Q: The target is an HTH cro/C1-type domain-containing protein from Fastidiosibacteraceae: MRMNINAYSHLKEMLGERLTLAMAVRSIRETDNISQGDMAKQLNVTQAYLSDIENRRKMISPKKAAEIADILGQSQKQFIRLAIQDLLDRDGLHYDVDLHDVA

The binder starts as this nanobody: QVQLQESGGGLVQAGGSLRLSCTVSGRTASNYAIGWFRQAAGKGREFVAAMNVNSGSTYHTDSVKGRFTISKDSAKNTMYLQMNSLKPEDTAVYYCAHISLVKRGGELVLSFNWGQGTQVTVSS

In silico complex, binder last:
Amino acid sequence: MRMNINAYSHLKEMLGERLTLAMAVRSIRETDNISQGDMAKQLNVTQAYLSDIENRRKMISPKKAAEIADILGQSQKQFIRLAIQDLLDRDGLHYDVDLHDVA
Amino acid sequence: QVQLQESGGGLVQAGGSLRLSCTVSGRTASNYAIGWFRQAAGKGREFVAAMNVNSGSTYHTDSVKGRFTISKDSAKNTMYLQMNSLKPEDTAVYYCAHISLVKRGGELVLSFNWGQGTQVTVSS
Repeated sequence: MRMNINAYSHLKEMLGERLTLAMAVRSIRETDNISQGDMAKQLNVTQAYLSDIENRRKMISPKKAAEIADILGQSQKQFIRLAIQDLLDRDGLHYDVDLHDVA
Repeated sequence: QVQLQESGGGLVQAGGSLRLSCTVSGRTASNYAIGWFRQAAGKGREFVAAMNVNSGSTYHTDSVKGRFTISKDSAKNTMYLQMNSLKPEDTAVYYCAHISLVKRGGELVLSFNWGQGTQVTVSS
């Protein structure tokens, strides 16, 4: 039986591990079979910068997360949420980030 | 396509131990995790334990923490579930799964490829 479950919503409850921005970016790149160098070009960043993101050596701003989401065809809201959550997690702040559209 | 074969199931007394094996073949680069799930008769399939194959991090459901240990032998492409202090409620078919984080239809999803399962029966 093959099953597909939305990763933004369900990774923690299924595997006990929170989805990080690094995991999302790496998985999208690897699914599309794109090298770090080529994806860095698509994102208009250096390969070193992308490597730092994918290996969790660099946290990115909500604005940069939104820009990356647009280029990768992903929800800005989800990428912004992941970026903010990563910052809280890095600093040992035990909160769940949730984002709601403003009217 | 990843192919998975479980082994090591059987009948064991309560308090006993078993080691399940999952041999992985056909696997290429993009793995996220290999995990163990179980399904008791008449119930849904539930998560037991998983290992992120890149980091080696492991995760266990609360009911098996301290009793079950997931490990791997990279030279043999084999994942193990060591089950100690077994209880009758651990009786189930145990499935190995390859769990991938992938983009499908524009969405980031967890995709599961299952083995055939191995029966574990714990007698009281």

Where do they meet?

A: On the target's N-terminal stretch, the helices spanning roughly Ala7 to Asp32, and a patch around Gln74. The nanobody's CDR3 supplies most contacts. Numbering is sequential along each chain, not by an antibody scheme. Every structure and binding effect described here is computed rather than measured.

Q: What happens when the binder's Ile99, in CDR3, changes to Val?

A: The modelled interaction gets weaker. Isoleucine rests against the target's Leu15, whereas valine, one carbon shorter, only grazes it, and the binder docks differently. That hydrophobic contact probably needs the extra reach.

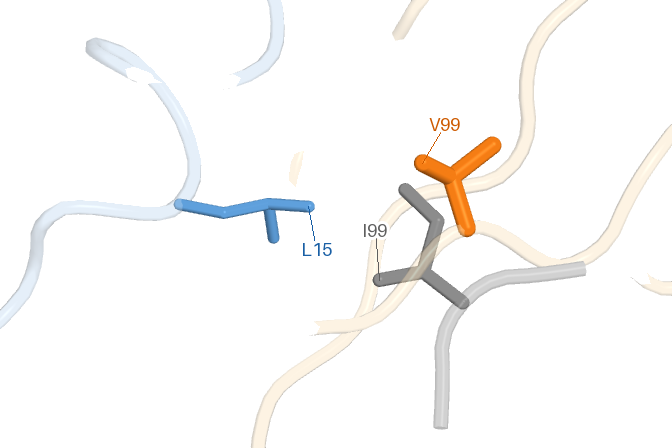
Ile99 to Val beside the target's Leu15, with the old side chain gray, the new one orange and target residues blue. The close-ups each come from a single predicted structure, whose polar contacts are dashed; a bond that most other predictions lack is treated as absent in the text.

Q: And Lys103 to Arg, also in CDR3?

A: Predicted binding is improved, and this candidate becomes the incumbent. Like lysine, arginine forms a salt bridge with the target's Asp32 and meets Thr31 through packing and a backbone hydrogen bond. It also packs against the target's Ile28 and hydrogen-bonds to the Leu72 backbone. Its broad guanidinium group seems to link more partners, outweighing a few contacts lost elsewhere.

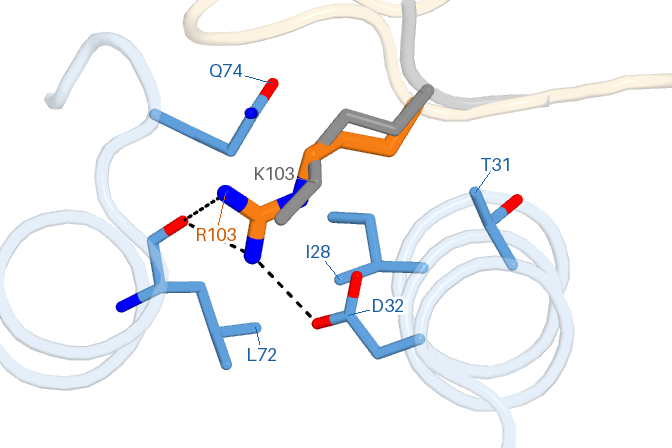
Lys103 to Arg with the target's Ile28, Thr31, Asp32, Leu72 and Gln74.

Q: What about Tyr59 to Asp in CDR2?

A: Predicted affinity decreases sharply. Tyrosine lies against the target's Glu17, while aspartate meets the target's His10 in a different pose. Losing the ring and bringing a negative charge near a glutamate could both contribute.

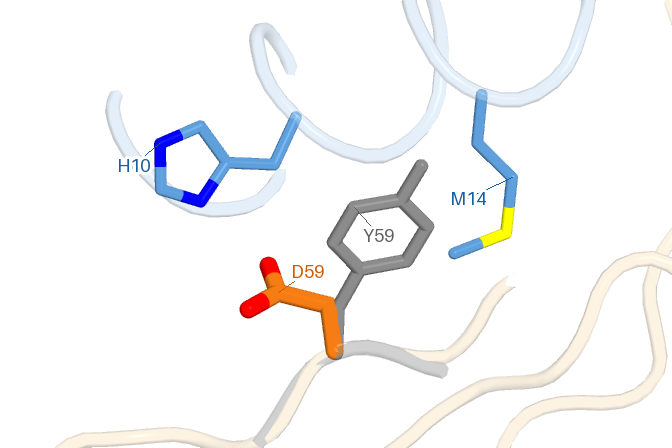
Tyr59 to Asp, overlaid in the candidate's pose, with the target's His10 and Met14.

Q: How does Ser111 to Lys fare in CDR3?

A: It is predicted to be tolerated, with no real gain, so the incumbent stays. Serine only brushes the target's Arg2, Met3 and Asn4, and lysine finds no lasting partner. There appears to be little to lose here.

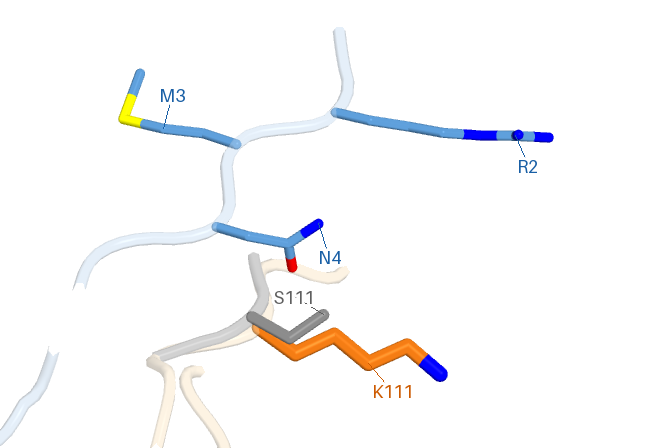
Ser111 to Lys near the target's Arg2, Met3 and Asn4.

Q: Suppose Glu107, in the same loop, becomes Gly?

A: Predicted binding is essentially unchanged, and the change is not kept. Glutamate skims the target's Asn6, Tyr8 and Gln74, and glycine still skims the last two, suggesting that the side chain contributes little.

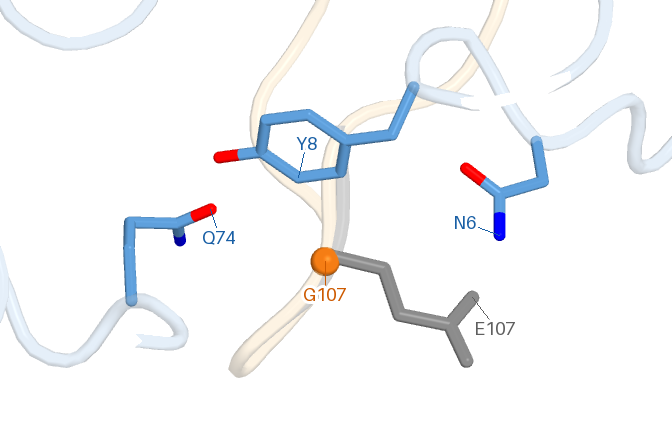
Glu107 to Gly near the target's Asn6, Tyr8 and Gln74.

Q: What does changing its neighbor Leu108 to Phe do?

A: This is predicted to be very damaging. Leucine nestles among the target's Tyr8, Leu19 and Ala24, while its backbone hydrogen-bonds to that of Ala7. With phenylalanine, no reliable binding arrangement emerges. The rigid ring may be too bulky for that space.

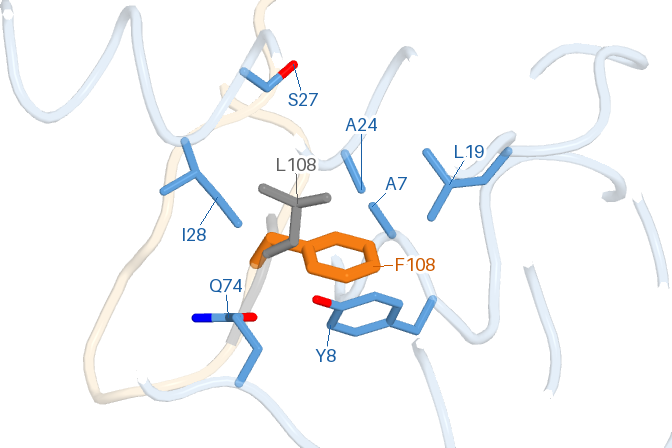
Leu108 to Phe, laid onto the incumbent's pose, with target residues including Ala7, Tyr8, Leu19 and Ala24.

Q: And Leu108 to Asn?

A: Predicted binding is reduced. The binder adopts another pose, in which asparagine hydrogen-bonds to the target's Lys12 and Glu17 instead. Since asparagine is near leucine's size but polar, the two candidates suggest that the original niche needs both the right shape and a nonpolar surface.

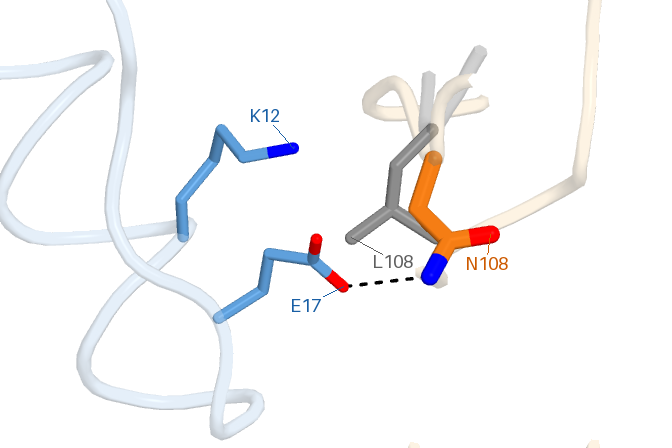
Leu108 to Asn, overlaid in the candidate's pose, with the target's Lys12 and Glu17.

Q: What comes of Ser55 to Thr in CDR2?

A: The modelled interaction gets stronger, making this the incumbent, with Arg103 retained. Neither residue holds a steady contact with the target. Elsewhere, the binder's Asn31 gains a backbone hydrogen bond to the target's Glu30, and the binder's Leu110 packs on the target's Ile5, while contacts with the target's Met1 and Met3 fade. The added methyl may influence loop shape, but the contacts give no clear explanation.

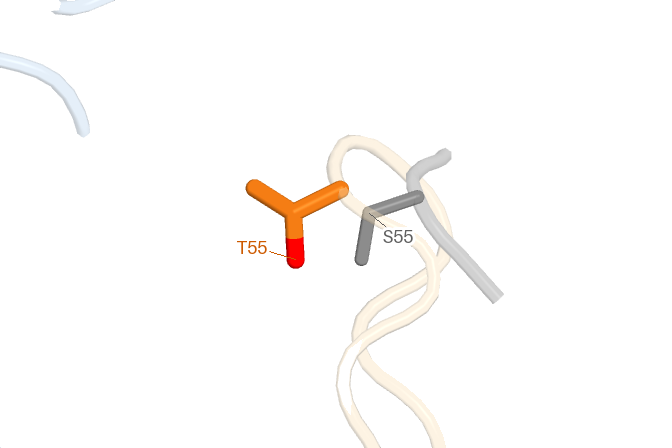
Ser55 to Thr, with no target residue close enough to draw.

Q: How about Ser30 to Arg in CDR1?

A: Predicted affinity decreases. Serine hardly reaches the target's Glu30 and Thr31, whereas arginine forms a salt bridge with Glu30. However, both contacts gained with Thr55 disappear. An exposed charge pair competes with water and may not repay such rearrangement.

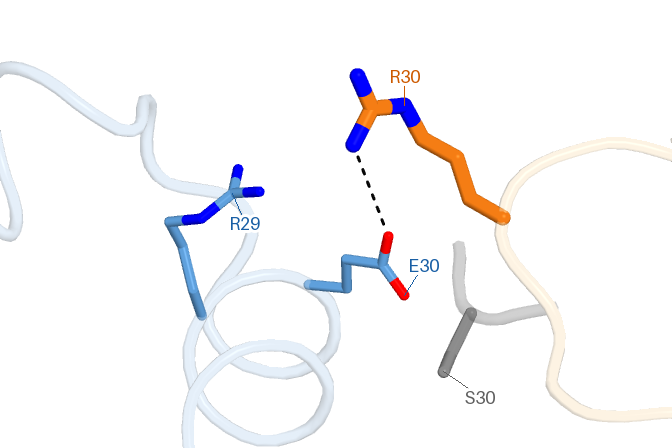
Ser30 to Arg, overlaid in the candidate's pose, with the target's Arg29 and Glu30.

Q: What is the effect of Val102 to Leu in CDR3?

A: It is predicted to be harmful. Both residues merely graze the target's Thr31, so the extra carbon adds no packing. The binder's Val109 loses contact with the target's Ile5, among other small shifts, but the cause remains unclear.

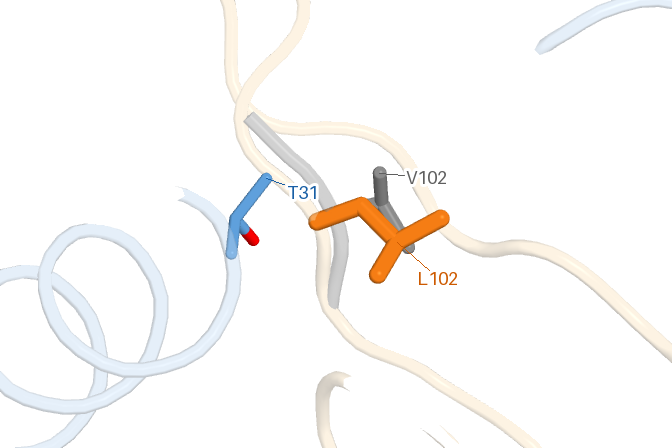
Val102 to Leu beside the target's Thr31.

Q: Back at Ser111, what does Asn do?

A: The change is predicted to be harmless but no better, and serine stays. Neither side chain steadily engages the target. The hydrogen bond from the binder's Asn31 to the target's Glu30 vanishes here too, so its loss alone is a poor explanation for other candidates' declines.

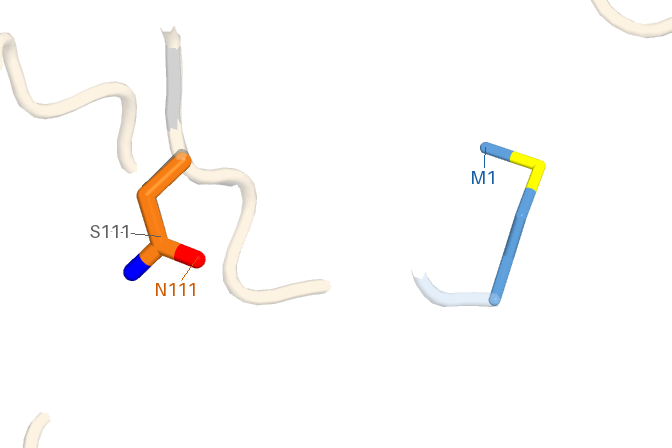
Ser111 to Asn near the target's Met1.

Q: What if Leu101 in CDR3 becomes Arg?

A: The modelled interaction gets much weaker. Leucine sits against the target's Met23 and Ser27. Arginine, in a different pose, lies on the target's Leu15 and forms a salt bridge with Glu17. The original helix face probably suits a compact nonpolar group better than a long charged one.

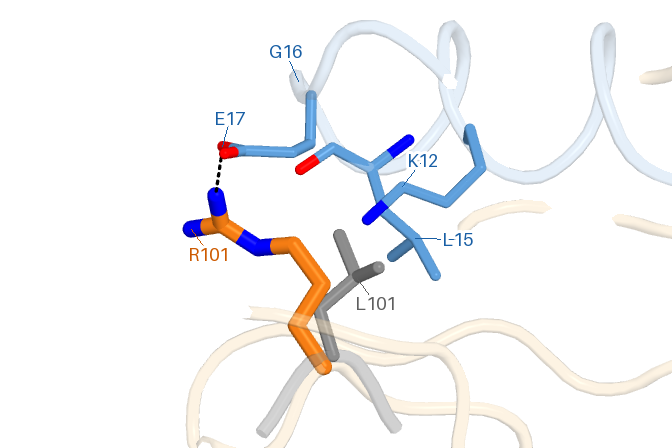
Leu101 to Arg, overlaid in the candidate's pose, with the target's Lys12, Leu15, Gly16 and Glu17.

Q: And Leu110 to Asp, further along CDR3?

A: Predicted binding is greatly reduced. Leucine packs against the target's Ile5 and Leu11 and pairs with the Ile5 backbone. Aspartate instead hydrogen-bonds to the target's Tyr8 and forms a salt bridge with Lys12. The pose shifts, and the binder's Tyr32 stops packing on the target's Leu11 and Leu15. Burying a carboxylate is costly, which likely drives it from the hydrophobic patch.

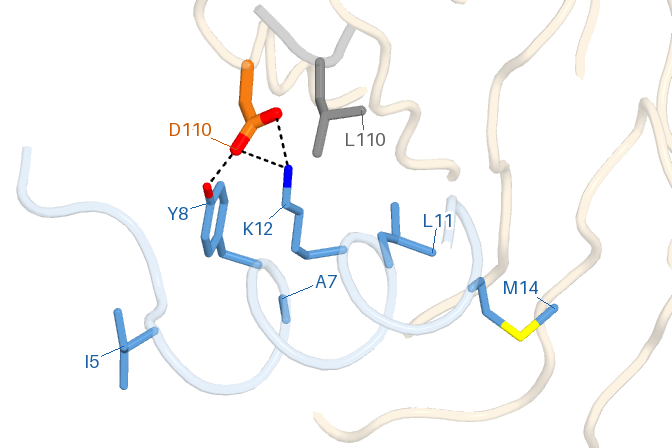
Leu110 to Asp with target residues including Ile5, Tyr8, Leu11 and Lys12.

Q: Where does Asn52 to His in CDR2 lead?

A: To a large decrease in predicted affinity. Asparagine hydrogen-bonds to the target's Glu17, whereas histidine leans on the target's Met14 in a shifted pose. The binder's Tyr32 and Tyr59 also lose packing on the target's Glu17 and Gly16, respectively. The larger ring seems to unsettle this whole cluster.

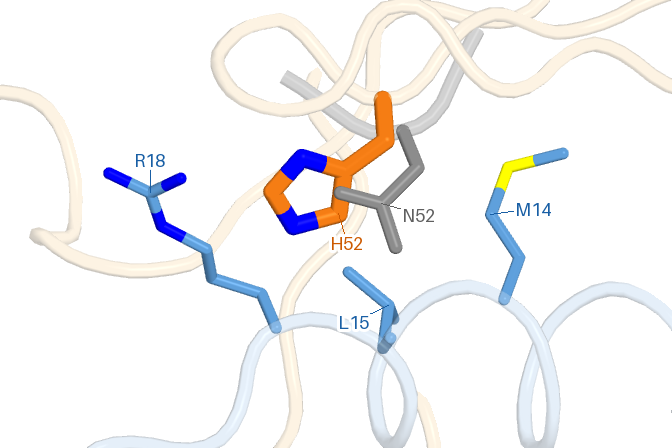
Asn52 to His, overlaid in the candidate's pose, with the target's Met14, Leu15 and Arg18.

Q: What about Gly106 to Glu in CDR3?

A: That is predicted to be highly damaging. Glycine lightly touches the target's Tyr8 and Gly73 through Ser75, while glutamate only brushes Gly73 and Gln74 and finds no charge partner. The loop may need glycine's small size or backbone freedom, though the contacts do not establish this.

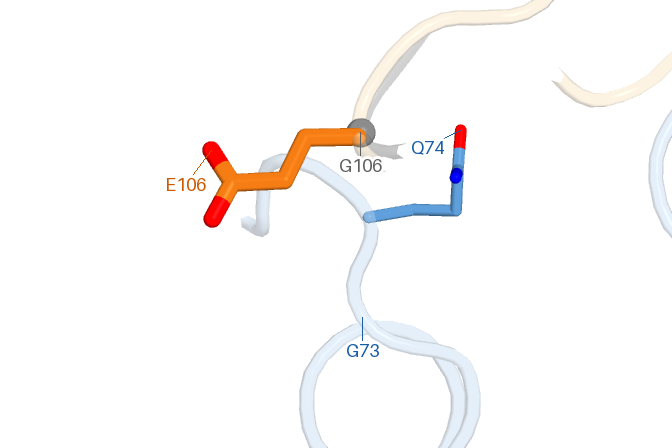
Gly106 to Glu beside the target's Gly73 and Gln74.

Q: And the adjacent Gly105 to Arg?

A: The modelled interaction gets far weaker. Glycine makes a backbone hydrogen bond to the target's Gln74, but arginine has no stable contact. Although the binder's Gly106 takes over that bond, its Arg103 and Leu110 lose packing on the target's Ile28 and Ile5, respectively. A side chain here plausibly distorts the loop.

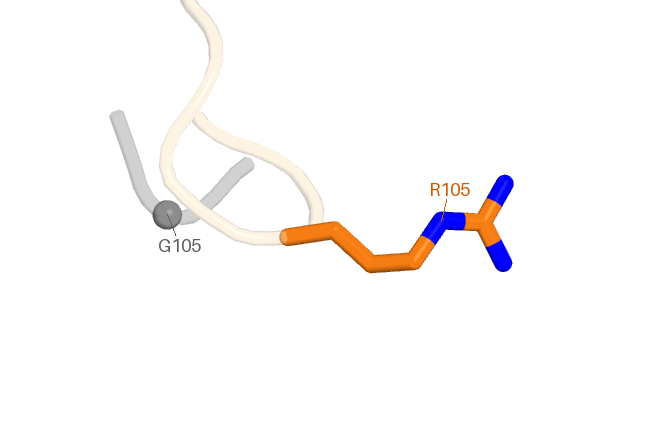
Gly105 to Arg, with no target residue close enough to draw.

Q: How does Gly106 to His compare with the incumbent?

A: Predicted binding is reduced, though less than with glutamate. Where glycine makes only glancing contact, histidine packs on the target's Gly73 and hydrogen-bonds to its backbone. Those gains may partly offset the cost of replacing glycine.

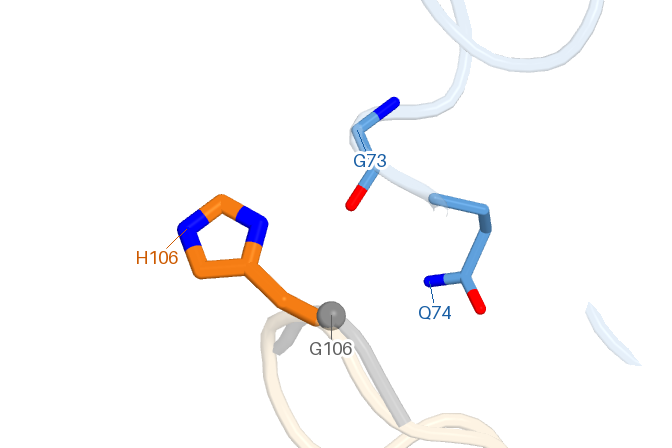
Gly106 to His beside the target's Gly73 and Gln74.

Q: Which design is best overall?

A: The one carrying Lys103 to Arg and Ser55 to Thr. Its predicted binding is greatly improved over the start, with moderate confidence in the modelled interface.

Its sequence is: QVQLQESGGGLVQAGGSLRLSCTVSGRTASNYAIGWFRQAAGKGREFVAAMNVNTGSTYHTDSVKGRFTISKDSAKNTMYLQMNSLKPEDTAVYYCAHISLVRRGGELVLSFNWGQGTQVTVSS

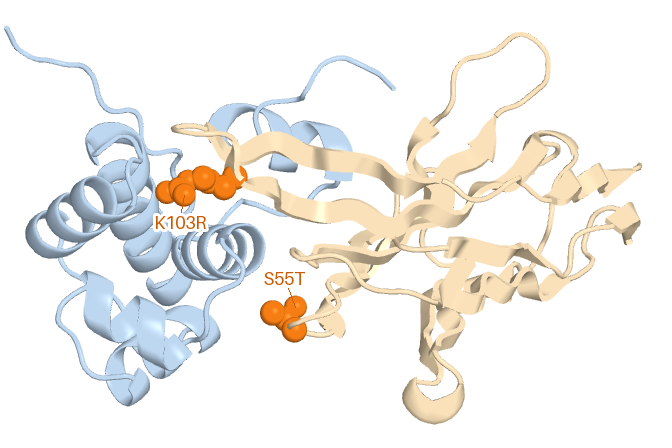
The final complex, with the target pale blue, the binder pale orange and the changed side chains as orange spheres.

Q: What does this target want from a binder?

A: The predictions favor well-fitted aliphatic side chains in CDR3: Ile99 on the target's Leu15, Leu101 on its Met23 and Ser27, Leu108 on its Tyr8 and Ala24, and Leu110 on its Ile5 and Leu11. The last two leucines also pair with the target's backbone.

Around that core, they favor the binder's Arg103 reaching the target's Asp32 and Leu72 backbone, and its Asn52 and Tyr59 engaging the target's Glu17. In the binder, glycine is preferred at 105 and 106, valine at 102 and threonine at 55, while 107 and 111 tolerate the changes tried.

They argue against charge at the hydrophobic contacts, a ring at binder position 52 or 108, and side chains on the two glycines. A new salt bridge alone is no reason to expect stronger binding.